The target is the thiol-disulfide oxidoreductase ResA from Thermoflexus.

Target sequence: MRRHPAIRGLLLALAILAVACQRSSPPAAPDFTVPTLDGGTFTLSQALRQGRPVVLFFMAYWCGTCLPEARALARLHQELGDRVAILALDVDPTSTPEALAAFREAAGNPDYLWGFDRDNQVVLAYRVTRLDTTVIIGPDGRVAYRDEVPTSYETLAAQIARVLPRISR

Starting minibinder: MTLEEIFERIDDIELENLYEAAQIFYEETKGEDAPDLEEEFEKGLREAGIKDLDNARFLFRLFYHQLRKQ

This is the structural model for those sequences.
């Protein structure tokens, strides 16, 4: 309701501070369905019923600083194959298949899943406030790991290993 | 459902400021695309010393897009 023009750049200079610590008990991951770059769809609950952990990587097609994590996920995809489902979600409402494909090419053309959250349903359901948010969901449908920073290969590998079915635990 | 209901309450001062900015831009543009205003918004962020311009752009577009849908 405030219409005073003080909001332009000056308002945003005041502060950027947020610390949110989730409770330690793992919450259930909200279900969703999104269109994918290859013309299909991805539904979280369907992937989880296949017994695969899921990695969600929240990005935007214009986000160059998102590329290091996309590449780290490409390495893990080559190593793990079908043992994990990886979905990079483009959260920008202006995204197109051409724009997202260009980002994928810049990341080395990894063939994991690339999806669109153009209406922001997943961003809002997961309360994403930062690009490079990473969410790892175990086969039990619960969030096993979340961060809001560019996630390193080492961190991704360690956290995915904790939710891989069976052989390990 | 409103943006406030989705975030329950805007109790993060950064989120509150960005949401208010998106509302002001939405009212000024009458909900139309206005790339000149978006550039002016980003310029204001830089002049104010905001370091993470990409994340501010993400949040602004998120909020502005949701306002246009209502």
């Amino acid at each position: 309701m405030r219409r005073h023009p003080a909001i332009r750049g000056l308002l945003l200079a005041l502060a950027i501070l947020a610390v949110a610590c989730q409770r330690s008990s793992p919450p259930a991951a909200p279900d969703f369905t999104v269109p994918t770059l290859d013309g299909g769809t991805f539904t979280l609950s369907q992937a989880l019923r296949q017994g695969r952990p899921v990695v969600l990587f929240f990005m935007a097609y214009w986000c160059g600083t998102c590329l290091p994590e996309a590449r780290a996920l490409a390495r893990l995809h080559q190593e793990l194959g079908d043992r994990v489902a990886i979905l990079a979600l483009d959260v920008d409402p202006t995204s197109t298949p051409e724009a997202l494909a260009a980002f994928r090419e810049a990341a080395g053309n990894p063939d994991y899943l690339w999806g669109f959250d153009r209406d922001n349903q997943v961003v809002l359901a997961y309360r994403v406030t930062r690009l490079d948010t990473t969410v790892i969901i175990g086969p039990d449908g619960r969030v096993a790991y979340r961060d809001e920073v560019p996630t390193s290969y080492e961190t991704l590998a360690a956290q995915i290993a904790r939710v891989l079915p069976r052989i390990s635990r | 459902m409103t943006l406030e209901e989705i975030f329950e309450r805007i109790d993060d001062i950064e989120l509150e400021n960005l949401y208010e900015a998106a509302q002001i831009f939405y009212e000024e543009t009458k909900g139309e695309d206005a790339p000149d205003l978006e550039e002016e918004f980003e310029k204001g962020l830089r002049e104010a010393g905001i370091k993470d311009l990409d994340n501010a752009r993400f949040l602004f577009r998120l909020f502005y897009h949701q306002l246009r849908k209502q």

Every structure here, and every gain, loss or tie in binding, is computed rather than measured.

Round 1. Is a binder with the replacements F7I, E20Q and Q66K expected to keep, gain or lose binding?

Result: It is predicted to lose binding. Binder K66 still rests against target L124 but lacks the glutamine's hydrogen bond to the backbone of target D119. The binder shifts, and its K69 lets go of that backbone too. These lost bonds may explain the drop, though the other two replacements, neither in steady contact, could contribute.

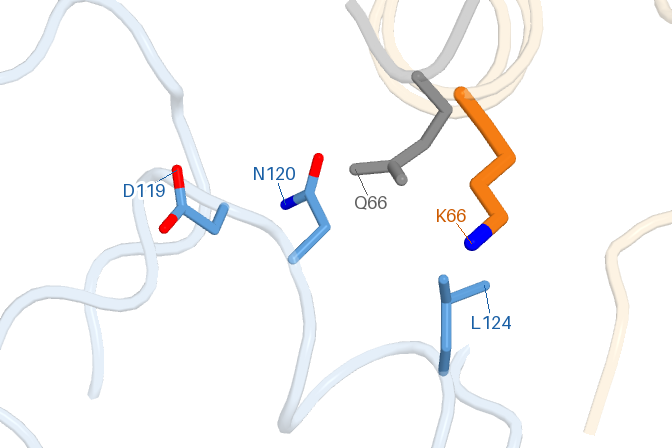
Q66K near target D119, N120 and L124, with the old side chain gray, the new one orange and target residues blue. The close-ups each come from a single predicted structure, whose polar contacts are dashed; the text counts only contacts that most of the models share.

Round 2. Do D12H, D52P and L62F bring stronger predicted binding than the running best?

Result: No, modelled binding weakens sharply, and the binder cannot be placed reliably. Binder D52 had formed a salt bridge with target R130, which proline cannot supply, while binder L62 had nestled against target N120 and V123. No single replacement can be blamed.

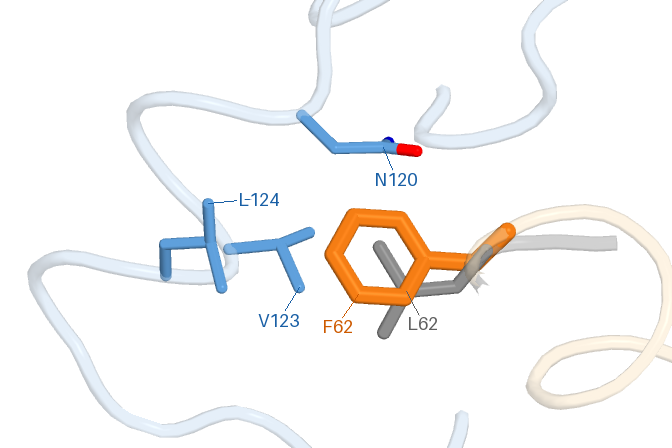
L62F beside target N120, V123 and L124.

Round 3. Could G44A, D54E and L59I weaken the modelled interaction?

Result: Unlikely; it is predicted to stay similar. In the binder's fourth helix, the longer E54 reaches beyond target W62 to C63 and hydrogen-bonds to target T65 and the G64 backbone. Binder I59 meets target T129 as leucine did, and binder position 44 has no steady partner. The extra contacts bring no net gain, and ties are not carried forward.

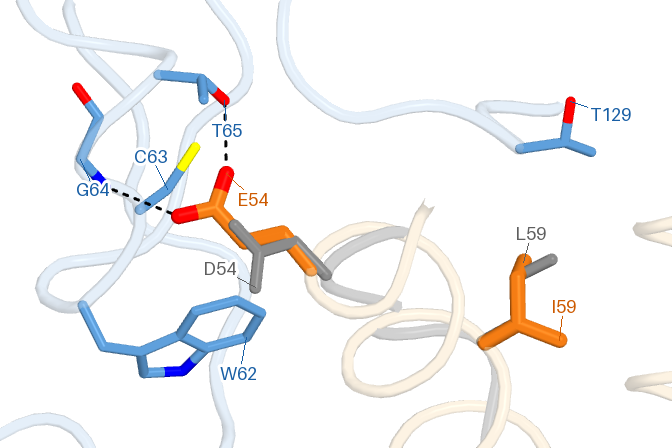
D54E and L59I with target W62, C63, G64, T65 and T129.

Round 4. What consequence do A48I, N55Y and K69H have for predicted binding?

Result: Computed binding becomes much weaker, with no dependable placement. Binder N55 had hydrogen-bonded to the backbone of target T129 and L131, and binder K69 to that of target D119. A bulky tyrosine probably cannot mimic the small amide, though its effect is not isolated.

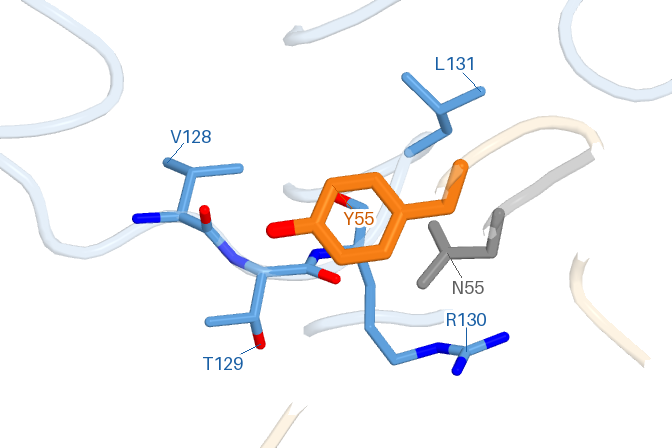
N55Y, overlaid on the earlier pose, with target V128, T129, R130 and L131.

Round 5. Do L3Q, I6V and F58L sacrifice predicted binding strength?

Result: Yes, a great deal of modelled strength goes, and no convincing complex emerges. Binder F58 had sat among target W62, V91, V123 and the stretch from V128 to L131, a space leucine may underfill. Binder I6 and, faintly, L3 had touched target L124, so those first-helix changes may also matter.

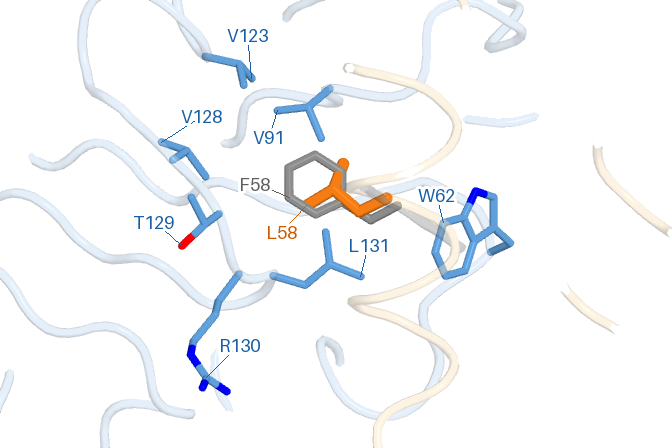
F58L among target W62, V91, V123 and V128 through L131.

Round 6. Should we expect E8K, L15V and L62M to keep, gain or lose binding?

Result: They are predicted to keep it. Flexible M62 preserves the binder's contacts with target N120 and V123, and binder V15 picks up target T129, while position 8 stays unengaged. As the binder shifts, its I6 leaves target L124 and its K69 releases target D119, so gains and losses may cancel.

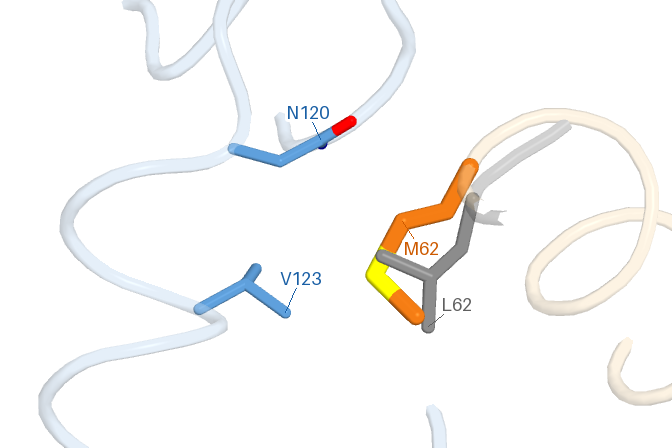
L62M near target N120 and V123, with the old binder overlaid on the new pose.

Round 7. Does I24E bring about stronger predicted binding?

Result: No, modelled binding roughly matches the running best. The binder moves, but neither side chain at this second-helix position steadily touches the target, which may be why a new charge is tolerated.

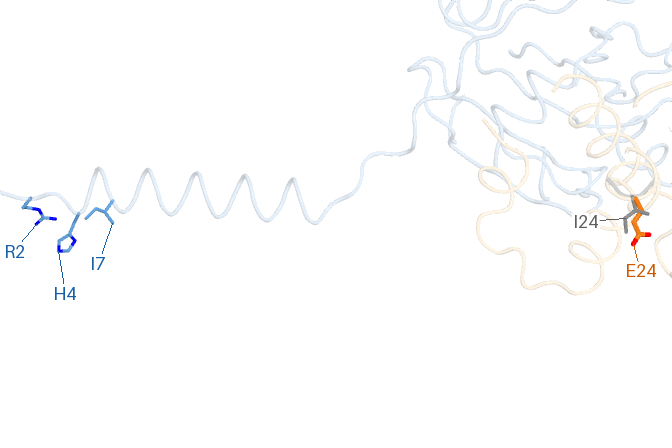
I24E with target R2, H4 and I7.

Round 8. Could D54Y, R57V and Q66M weaken the computed interaction?

Result: Yes, it is predicted to weaken greatly, leaving the binder's position uncertain. Binder D54 and R57 had both leaned on target W62, and methionine cannot reproduce binder Q66's hydrogen bond to target D119. Any of these changes could contribute.

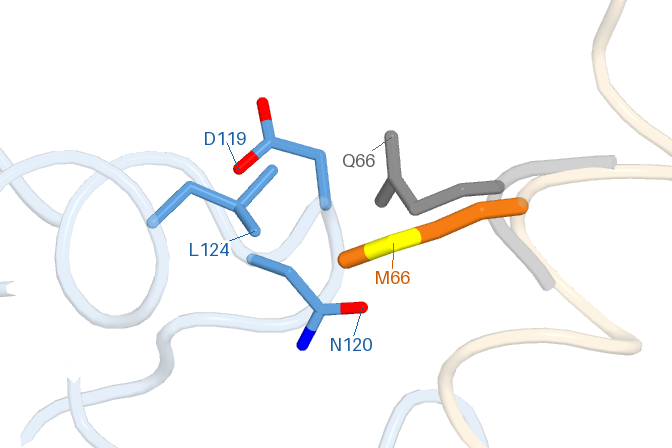
Q66M, overlaid on the earlier pose, near target D119, N120 and L124.

Round 9. What does E20S do to predicted binding?

Result: Computed binding is essentially unchanged. Neither glutamate nor serine at this second-helix site holds a lasting target contact. Binder H65 gains a contact with target D119, without evident benefit.

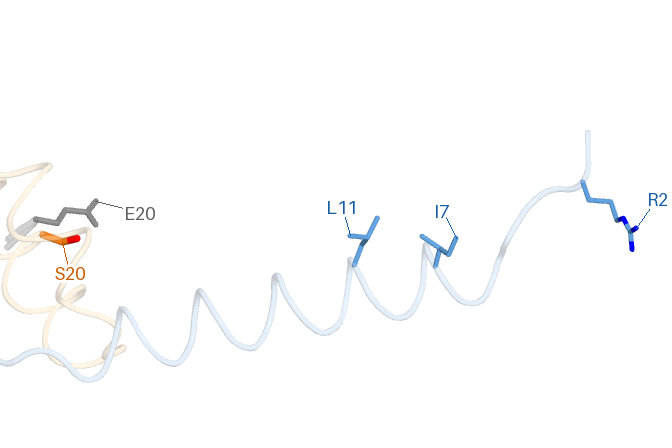
E20S with target R2, I7 and L11.

Round 10. Do E14M, E20M and I24N cost any modelled strength?

Result: No, predicted strength is about preserved, although the binder shifts. These loop and second-helix positions lack steady target partners before and after, which probably explains their tolerance. The starting design remains the running best.

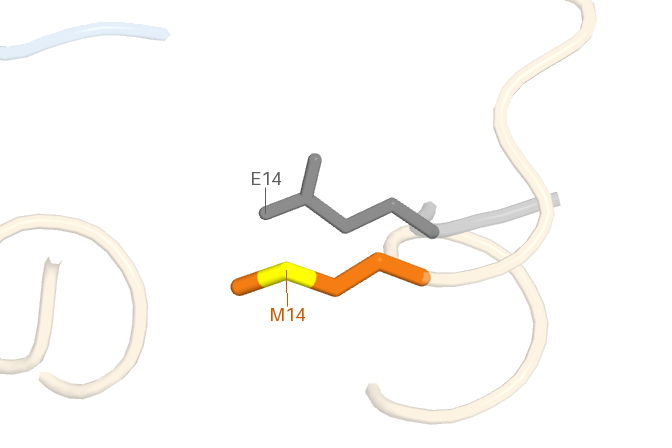
E14M, with the old binder overlaid on the new pose and no target residue close enough to draw.

Round 11. Is the N55K, L62M and H65N variant expected to keep, gain or lose binding?

Result: It is predicted to lose heavily, and no reliable arrangement is found. L62M was tolerated in round 6, so suspicion falls on replacing binder N55, with its bonds to the target backbone, or binder H65, which had lain against target P93.

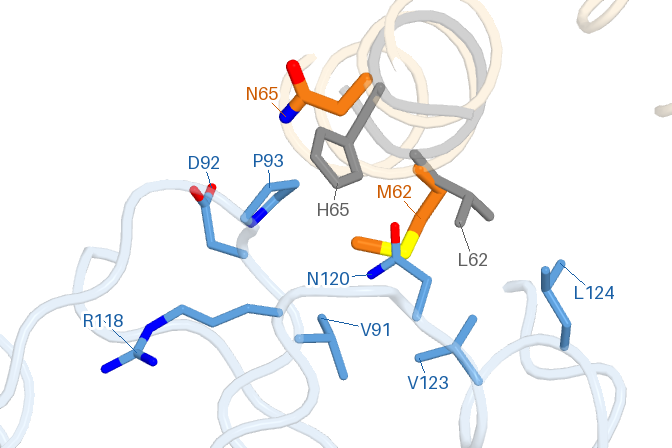
L62M and H65N, overlaid on the earlier pose, near target residues including P93, N120 and V123.

Round 12. Do R9E, L15F and H65F give stronger predicted binding than the running best?

Result: Yes, modelled binding strengthens, and all three are carried forward. Reversing the charge at binder position 9, in the first helix, creates a salt bridge with target R127. Binder F65 covers target T94 as well as P93, while binder F15 only grazes target R130. Binder D54 also gains target C63. The charge pairing and broader ring contact are plausible causes, but neither is tested alone.

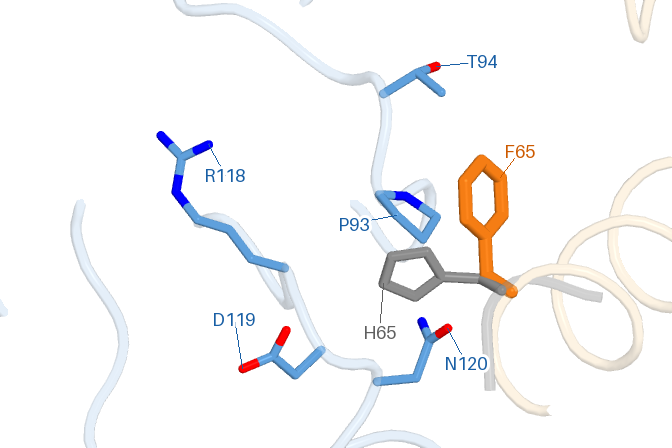
H65F with target P93, T94, R118, D119 and N120.

Round 13. Could R61K weaken the modelled interaction?

Result: Unlikely; it is predicted to strengthen it, and K61 joins the running best. This fourth-helix lysine keeps arginine's salt bridge to target D92 and hydrogen bond to target T94, and also packs against D92. The slimmer side chain may fit this loop better, even though binder D54 loses its contacts with target C63 and T65.

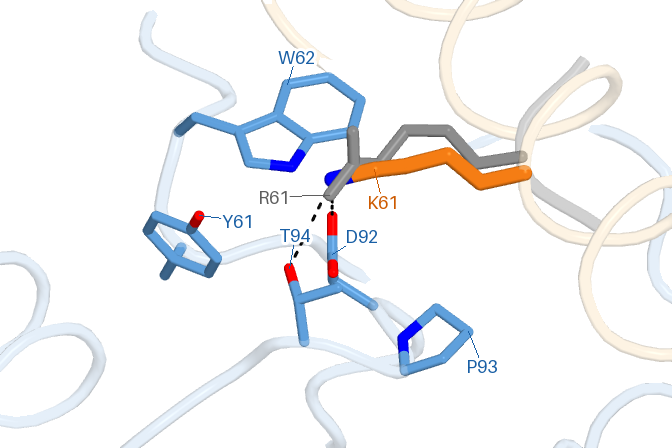
R61K among target Y61, W62, D92, P93 and T94.

Round 14. What consequence does L62F alone have for predicted binding?

Result: Computed binding becomes weaker. The ring keeps leucine's contacts with target N120 and V123 and adds L124, while binder F58 gains contact with target W62. These added contacts do not explain the decline.

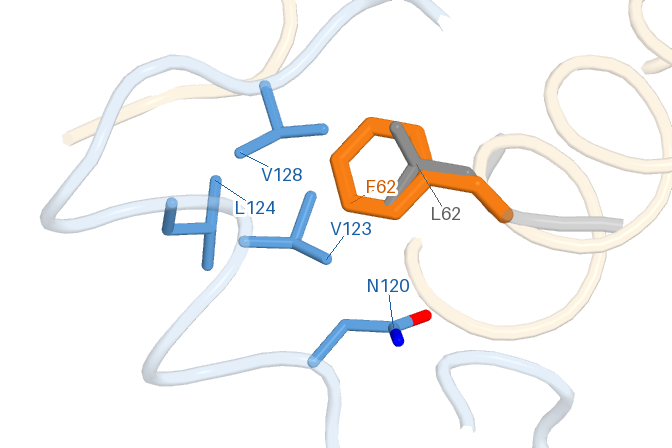
L62F with target N120, V123, L124 and V128.

Round 15. Does D12N sacrifice modelled binding strength?

Result: Yes, predicted strength falls. In the running best, the binder's loop residue D12 now forms a salt bridge with target R130. Asparagine is similar in size but neutral, and holds no steady contact, which suggests that the charge matters.

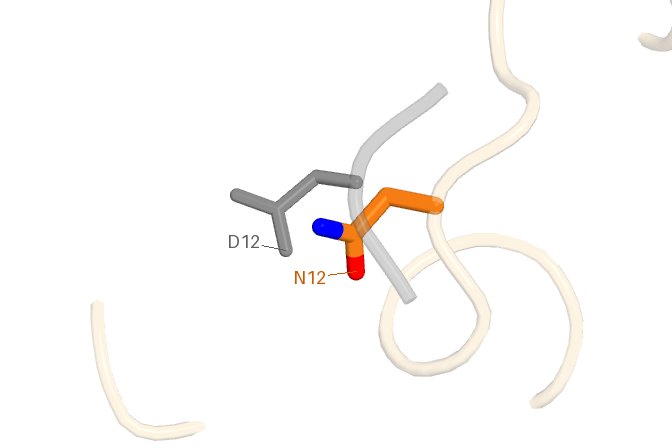
D12N, with the old binder overlaid on the new pose and no target residue near enough to show.

Round 16. Are E32Y, G44Y and L62F expected to keep, gain or lose binding?

Result: They are predicted to gain it, and all three are kept. Binder F62 again adds target L124, and binder D54 regains its hydrogen bond to target T65. Since L62F alone did worse, the tyrosines, in a loop and the third helix, seem to change the balance. Neither steadily touches the target, so the contacts leave the mechanism unclear.

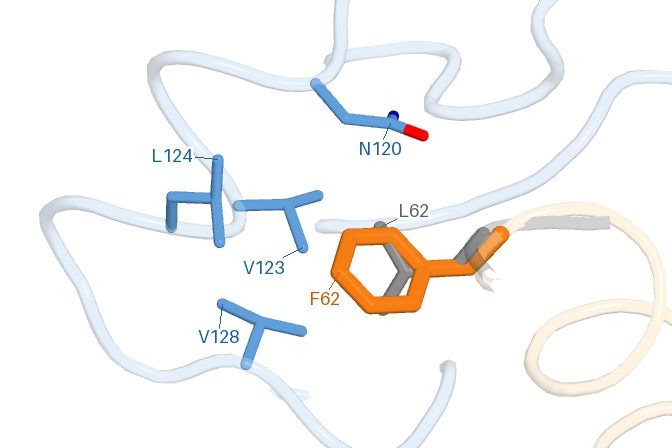
L62F beside target N120, V123, L124 and V128.

Round 17. Do Y26K, E39K and E40G bring about stronger predicted binding?

Result: No, modelled binding weakens. None of these binder positions has a lasting target contact before or after, so the interface offers no explanation. Glycine in the third helix, or the altered charges, might unsettle the binder's own fold.

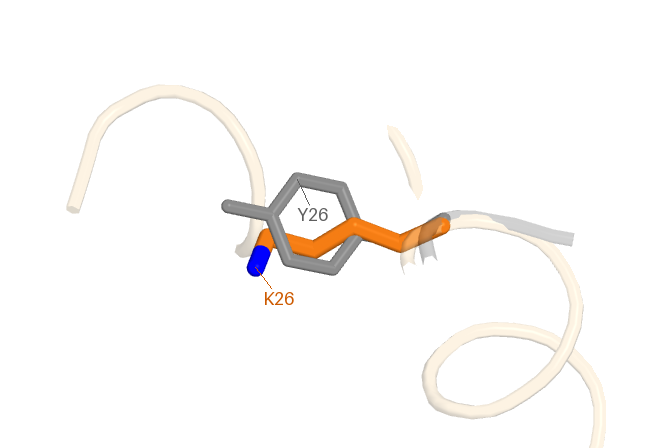
Y26K, with no target residue close enough to draw.

The overall best is the round 16 design, which carries R9E, L15F, E32Y, G44Y, R61K, L62F and H65F and is predicted to bind far better than the start.

Final sequence: MTLEEIFEEIDDIEFENLYEAAQIFYEETKGYDAPDLEEEFEKYLREAGIKDLDNARFLFKFFYFQLRKQ

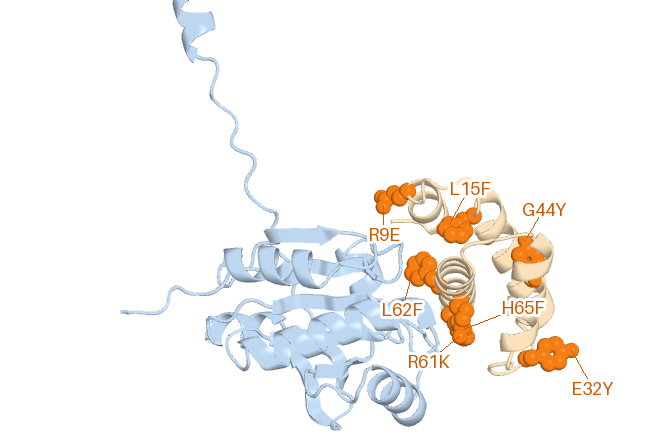
The final complex, with the target pale blue, the binder pale orange and side chains that differ from the start as orange spheres.

Against ResA, the predictions favor an interface carried by the binder's fourth helix. It offers aromatic F58 to the patch around target V91, V123 and L131, a ring at position 65 to target P93 and T94, and hydrophobic side chains at 59 and 62. Binder N55, Q66 and K69 supply hydrogen bonds to the target backbone, while binder D54 and R57 lean on target W62. Complementary charges complete the fit: lysine at binder position 61 for target D92, binder E9 for target R127, and binder D12 and D52 for target R130.

The predictions argue against neutralizing binder D12 or introducing F62 without the accompanying tyrosines. With less certainty, because the replacements came in groups, they also disfavor shrinking binder F58, putting proline at 52, or giving up the amides at 55 and 66.